Designing a minibinder against a Bacillota cupin

The starting design is an 84-residue helical minibinder, set against a cupin type-2 domain-containing protein from Bacillota. Every structure and binding effect here comes from computation, not measurement.

Target: MEKINIADILEFTAEKSARKAIFKAGSLDTGLLLYAPGQTTPDHKHSDIDEVFYVISGKGTISINKEEISVKEKDIIFSPAGETHGFHNTSSDNWVVLQIKIDISSKE

Starting binder: QDYRDYFNLNNEEDRDIVEYGVELLIELYPEFKEYAKENGLELTLDNKIDFYYKKYGRTRNKETEYAFKFASEDPEFQEYLKQQ

Predicted structure:
């Protein structure tokens, strides 16, 4: 069993959005996505990774298949393998998103 | 200015971002070419990026523009693509 509090790993950088790894075990990879105001992760896709996003604090815009969706604290978003997604903190506050990735390339 | 330093091809997510940038630029090219002809625009990367934002109504950001520039112009990435 492993436990952390996200307050202990929060860190925002000036040049680029950050990802802080939390847990990585087998096909599971959990991390925090950290966006200072205006920071972005460009659109991309993973052919073999399902993702869940939980908005811990703040608000922003998630692009899903090239369409922008506003999200806010406590929103939960599922993005299946092959779906494109991107992130843009369009707000004036820090934006923190929990990311849970499941590698499905080893079909079972 | 320094889009070449923004992405690291040893990082999986950065590779996915730049590779998707290539897919988008290829996908957009036929429609962009017609748009540029109709509007008297040169077939430049900057004009294609402007067309991307017009077509999809996206909020402008430097990181996405850097991804397109890396995908289009970076010599190391172009060599990587030839091996795919």
């Amino acid at each position: 069993m492993e436990k952390i509090n996200i307050a202990d790993i929060l860190e925002f950088t000036a040049e680029k959005s950050a990802r802080k790894a939390i847990f990585k075990a087998g096909s599971l990879d959990t991390g925090l996505l950290l966006y200072a105001p205006g920071q972005t992760t460009p659109d991309h896709k993973h052919s073999d990774i399902d993702e869940v996003f939980y908005v811990i604090s703040g608000k922003g815009t998630i692009s899903i298949n090239k369409e922008e969706i506003s999200v806010k604290e406590k929103d939960i978003i599922f993005s299946p393998a092959g779906e494109t997604h991107g992130f843009h903190n369009t707000s004036s506050d820090n934006w923190v998103v929990l990311q849970i990735k499941i590698d499905i390339s080893s079909k079972e | 200015q320094d889009y070449r330093d923004y992405f690291n091809l040893n990082n999986e997510e950065d590779r996915d971002i730049v590779e998707y940038g290539v897919e988008l630029l290829i996908e957009l090219y036929p429609e962009f070419k017609e748009y540029a002809k109709e509007n008297g625009l040169e077939l430049t990367l900057d004009n294609k990026i402007d067309f991307y934002y017009k077509k999809y109504g996206r909020t402008r950001n430097k990181e996405t523009e850097y991804a397109f520039k890396f995908a289009s112009e970076d010599p190391e990435f172009q060599e990587y693509l030839k091996q795919q």

The binder's second helix lies along the target loop from P42 to H46, with Y6 and D14 meeting the target's K16 nearby. The binder loop carrying R58 and T59 reaches the target's E68, and the fourth helix rests on the target's T40 and P42. Each variant mutates the incumbent, the best binder so far, and is compared with it.

1. What happens with F to Y at position 7, D to E at 16 and E to A at 23? F7 has no steady target contact, D16 touches the target's H44 and H46, and E23 pairs with its K45. Result: Predicted affinity decreases. E16 keeps only H46, the K45 salt bridge disappears, and the binder's T59 loses its hydrogen bonds to the target's E68. Any of these could contribute.

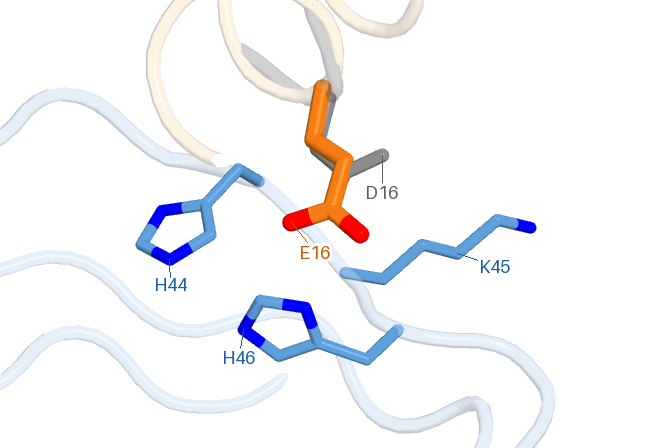
D to E at position 16 near the target's H44, K45 and H46, with the old side chain gray, the new one orange and target residues blue. The close-ups each come from a single predicted structure, whose polar contacts are dashed; the text goes by what most predictions agree on, which may be fewer bonds.

2. How about R to Y at position 58, K to L at 62 and E to D at 63? R58 forms salt bridges with the target's D43 and E68 and a hydrogen bond with its S63. K62 grazes the target's E15, and E63 lies on its T40 and P42. Result: The variant comes out behind in the prediction. Y58 and D63 both make hydrogen bonds, but the salt bridges go and L62 loses contact. No one mutation can be blamed.

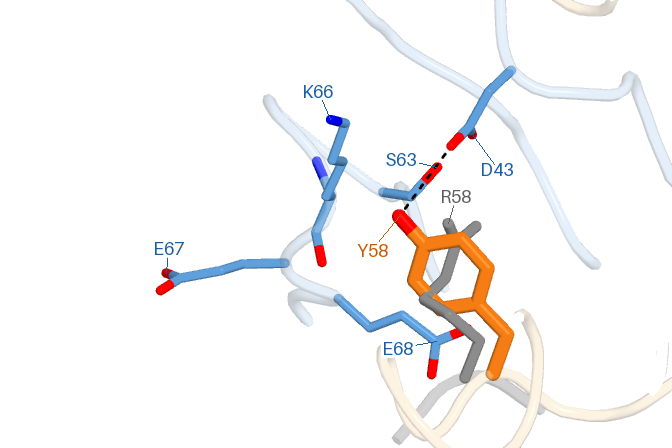
R to Y at position 58, with the target's D43, S63, K66 and E68.

3. What comes of R to K at position 58, T to W at 59 and T to I at 64? Next to R58 and its salt bridges, T59 hydrogen-bonds to the target's E68 and touches its H88, while T64 brushes its T40 and P42. Result: Predicted affinity falls sharply. No reliable bound arrangement emerges. The bulky tryptophan may crowd the loop, though it is not tested alone.

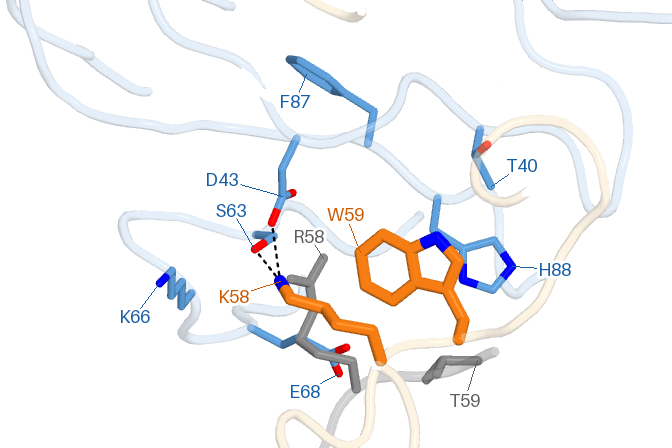
T to W at position 59 and R to K at 58, with the target's D43, E68 and H88.

4. Next, what of Y to H at position 20, Y to Q at 56 and E to T at 63? Y20 spreads over the target's D43, H44, K45 and T84, Y56 leans on its K66, and E63 touches its T40 and P42. Result: The set is predicted to be very harmful. The model cannot place the binder with confidence, perhaps because three contacting side chains shrink at once.

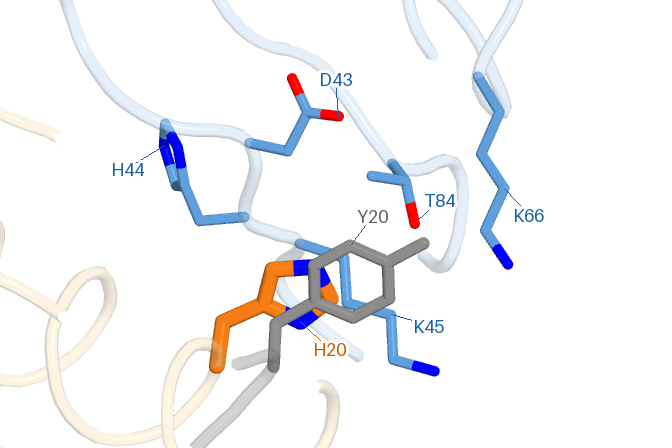
Y to H at position 20, with the target's D43, H44, K45 and T84.

5. What does F to A at position 7 do alone? This loop phenylalanine has no steady hold on the target. Result: The variant lands far behind in the prediction, with its placement uncertain. Target contacts do not explain this; the ring may support the binder's own fold.

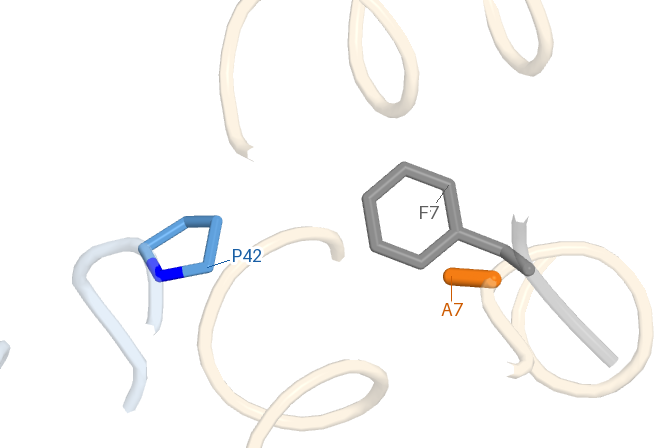
F to A at position 7, overlaid on the earlier design's pose, near the target's P42.

6. How does R to M at position 58 fare? The arginine engages the target's D43, S63 and E68. Result: The mutation is predicted to be harmless, with no clear gain, so the incumbent stays. M58 rests against the target's K66 and E68. Its packing may compensate for salt bridges that have to compete with water.

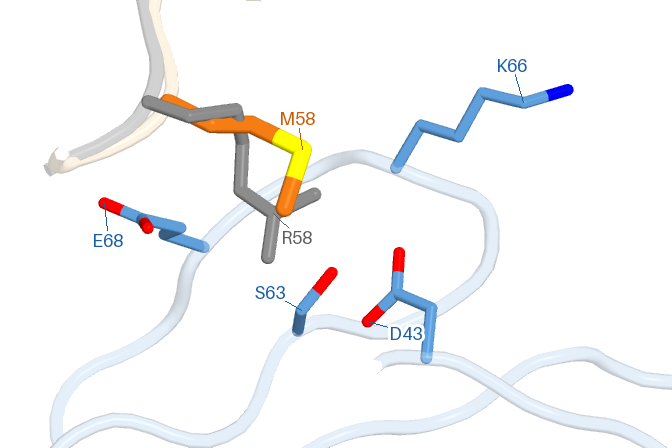
R to M at position 58, with the target's D43, S63, K66 and E68.

7. What follows from N to S at position 61? N61 sits just before the fourth helix, against the target's T40. Result: Predicted affinity increases, and this becomes the incumbent. S61 still touches T40, and the binder's E63 gains a hydrogen bond to that residue's backbone. The smaller serine may let the start of the helix settle more closely.

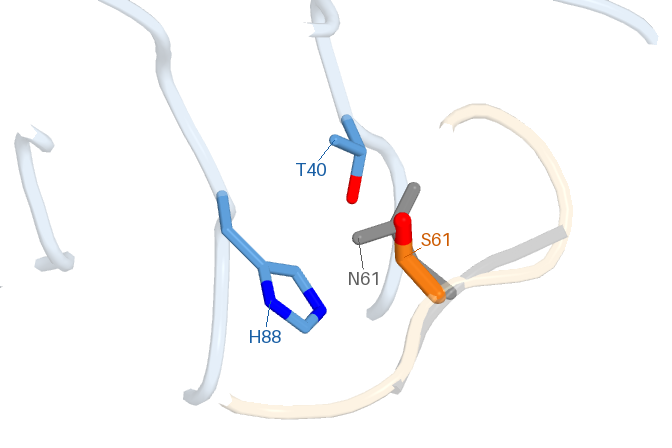
N to S at position 61, with the target's T40 and H88.

8. What about I to T at position 17? From the second helix, I17 contacts the target's P42 and H44. Result: The mutation is predicted to be strongly harmful. T17 reaches only P42, and the binder's D16 also slips off H44. A smaller, more polar side chain probably covers these two rings poorly.

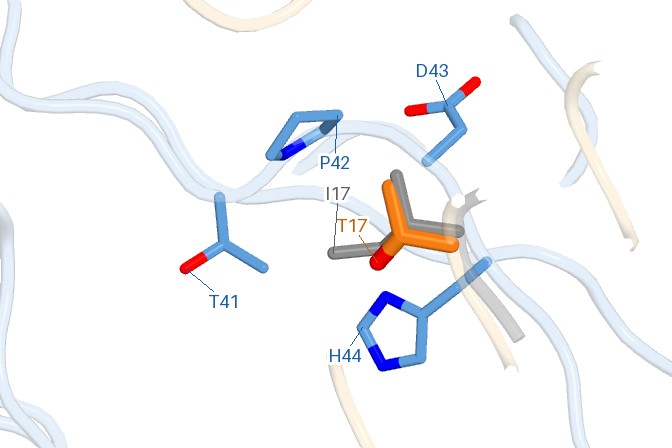
I to T at position 17, with the target's P42 and H44.

9. Where do F to L at position 7, E to D at 27 and R to Q at 58 lead? F7 now skims the target's P42, E27 pairs with its K66, and R58 with its D43 and E68. Result: Predicted affinity drops steeply. L7 and D27 make no steady contact, and Q58 offers hydrogen bonds but no salt bridges. Given variant 5, losing the ring at position 7 is a plausible contributor.

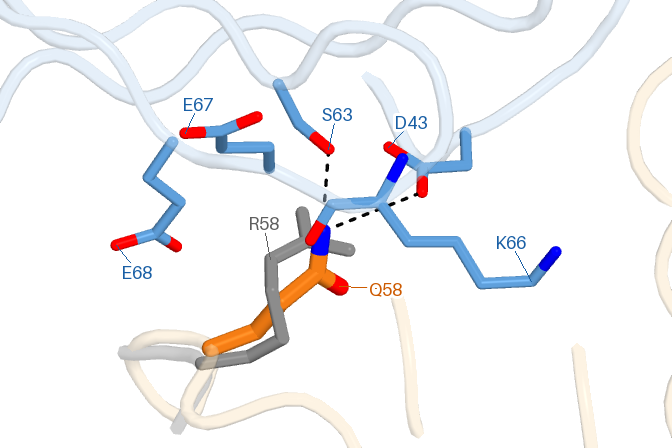
R to Q at position 58, with the target's D43, S63, K66 and E68.

10. What is the effect of Y to L at position 52? This third-helix tyrosine only grazes the target's D43. Result: The variant comes out well behind in the prediction. L52 loses that contact, which seems too little to explain so large a drop. The tyrosine may brace the binder's helices.

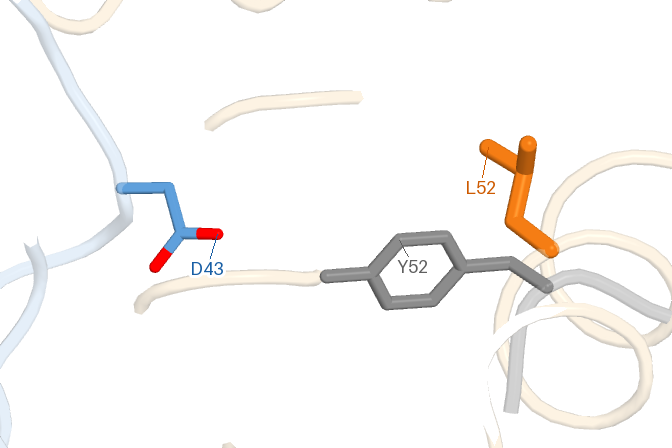
Y to L at position 52, near the target's D43.

11. What about N to D at position 11, T to S at 59 and S to N at 61? N11 has no steady target contact, T59 holds the target's E68 and H88, and S61 touches its T40. Result: The combination is predicted to be harmful. D11 stays clear of the target, S59 hardly reaches either partner, and N61 undoes the earlier gain. Both of the latter mutations could contribute.

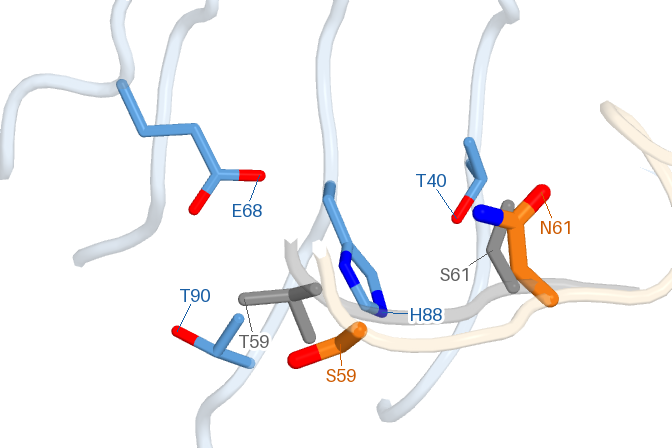
T to S at position 59 and S to N at 61, with the target's T40, E68 and H88.

12. How does A to L at position 67 play out? A67, in the fourth helix, sits against the target's P42. Result: A large decrease in predicted affinity follows. Although bigger, L67 makes less contact with the proline, suggesting that it does not fit the space.

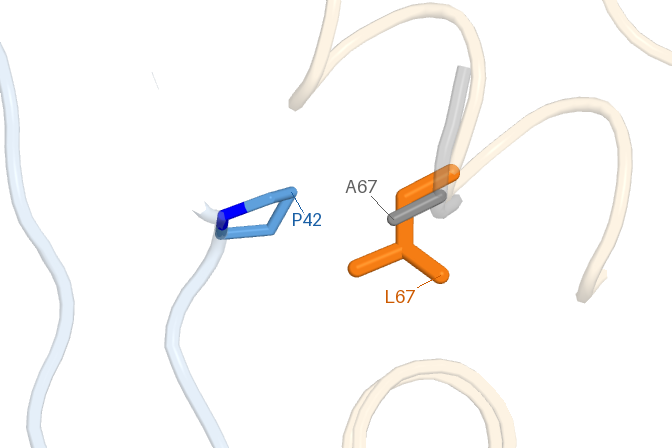
A to L at position 67, with the target's P42.

13. What happens with Y to W at position 6, E to L at 13 and K to Q at 48? Y6 lies against the target's K16 and makes a backbone hydrogen bond with it, E13 touches its H44, and K48 has no steady contact. Result: The variant comes out ahead in the prediction, and all three mutations carry forward. W6 adds the target's E15, L13 adds its T41, and Q48 remains off the interface. Broader nonpolar packing is a likely reason, but the credit cannot be divided.

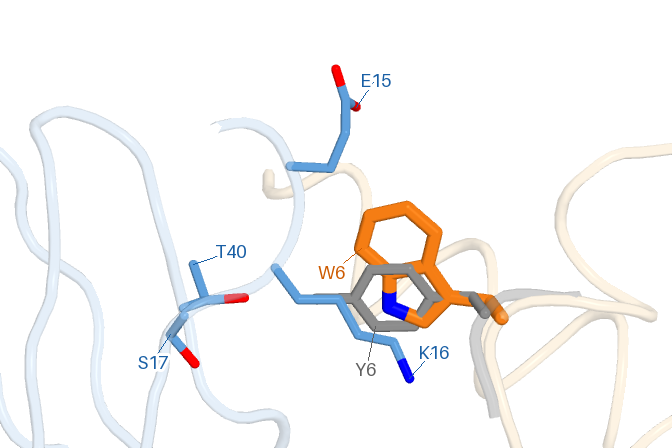
Y to W at position 6, with the target's E15 and K16.

14. What does E to K at position 23 bring? E23 forms a salt bridge with the target's K45. Result: Predicted affinity decreases. K23 finds no steady partner, and the binder's Y20 also loses K45. Like charges may repel, though the missing salt bridge, also lost in variant 1, could be enough.

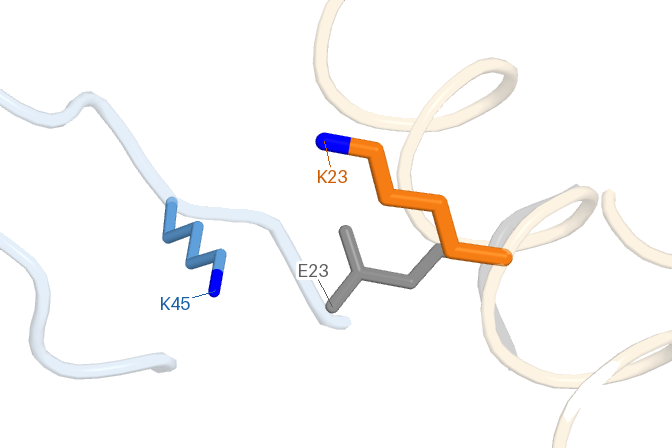
E to K at position 23, with the target's K45.

15. How about A to W at position 67? The alanine's methyl group meets the target's P42. Result: The variant falls far behind in the prediction. W67 touches the target's P42 and D43, but the binder's D16, L24 and T59 each lose a contact, despite new polar links to the target's K66. As with leucine, extra bulk seems to disturb the fit.

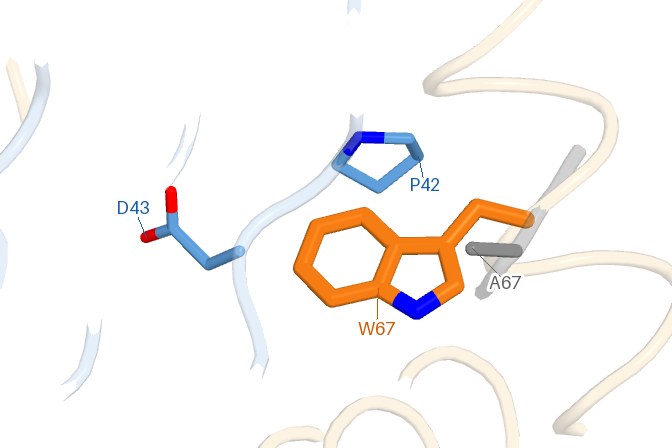
A to W at position 67, with the target's P42 and D43.

16. What does I to T at position 17 do in the current incumbent? I17 still spans the target's P42 and H44, now with the binder's L13 nearby. Result: Predicted affinity again falls sharply. Both T17 and the binder's D16 lose H44, so L13 apparently cannot stand in for the isoleucine.

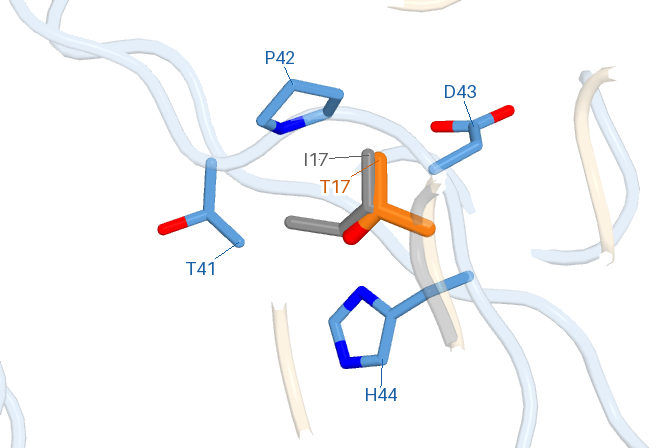
I to T at position 17, with the target's T41, P42 and H44.

17. What comes of S to R at position 61? The serine rests on the target's T40. Result: The mutation is predicted to be harmful. R61 gains a salt bridge with the target's E68 and a hydrogen bond with its H88, but the binder's T59 loses both hydrogen bonds to E68. The long arginine seems to displace a better interaction.

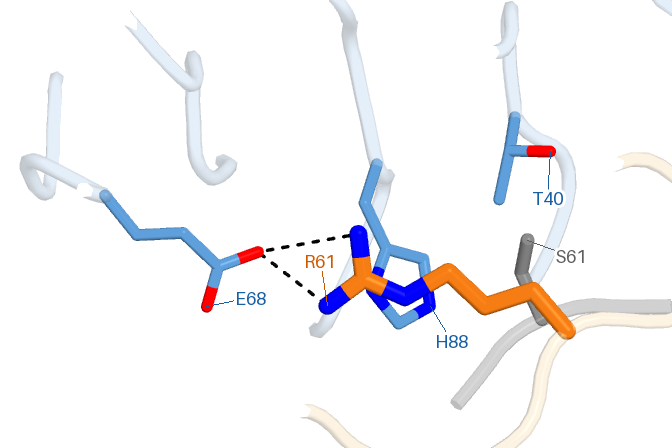
S to R at position 61, with the target's T40, E68 and H88.

The best design overall is variant 13, which carries W6, L13, Q48 and S61. It comes out far ahead of the start in the prediction, with a confidently modelled interface.

Final binder: QDYRDWFNLNNELDRDIVEYGVELLIELYPEFKEYAKENGLELTLDNQIDFYYKKYGRTRSKETEYAFKFASEDPEFQEYLKQQ

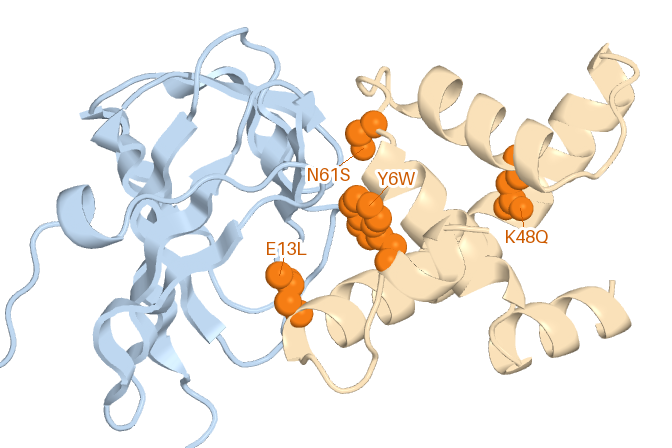
The final complex, with the target pale blue, the binder pale orange and side chains that differ from the start as orange spheres.

So what does this target want? The predictions favor close packing along its loop from P42 to H46: hydrophobic I17, a small A67 against the proline, and the broad ring of Y20, although Y20 is never varied alone. W6 over the target's E15 and K16 and L13 over its T41 and H44 belong to a set predicted to be helpful.

Around that center, the predictions favor an acid at binder position 23 facing the target's K45, a small serine at 61 beside its T40, and a T59 left free to hydrogen-bond with its E68. Position 58 accepts methionine as well as arginine. They disfavor bulk at 61 or 67, threonine at 17, lysine at 23, and removing the aromatic rings of F7 or Y52, however little those touch the target.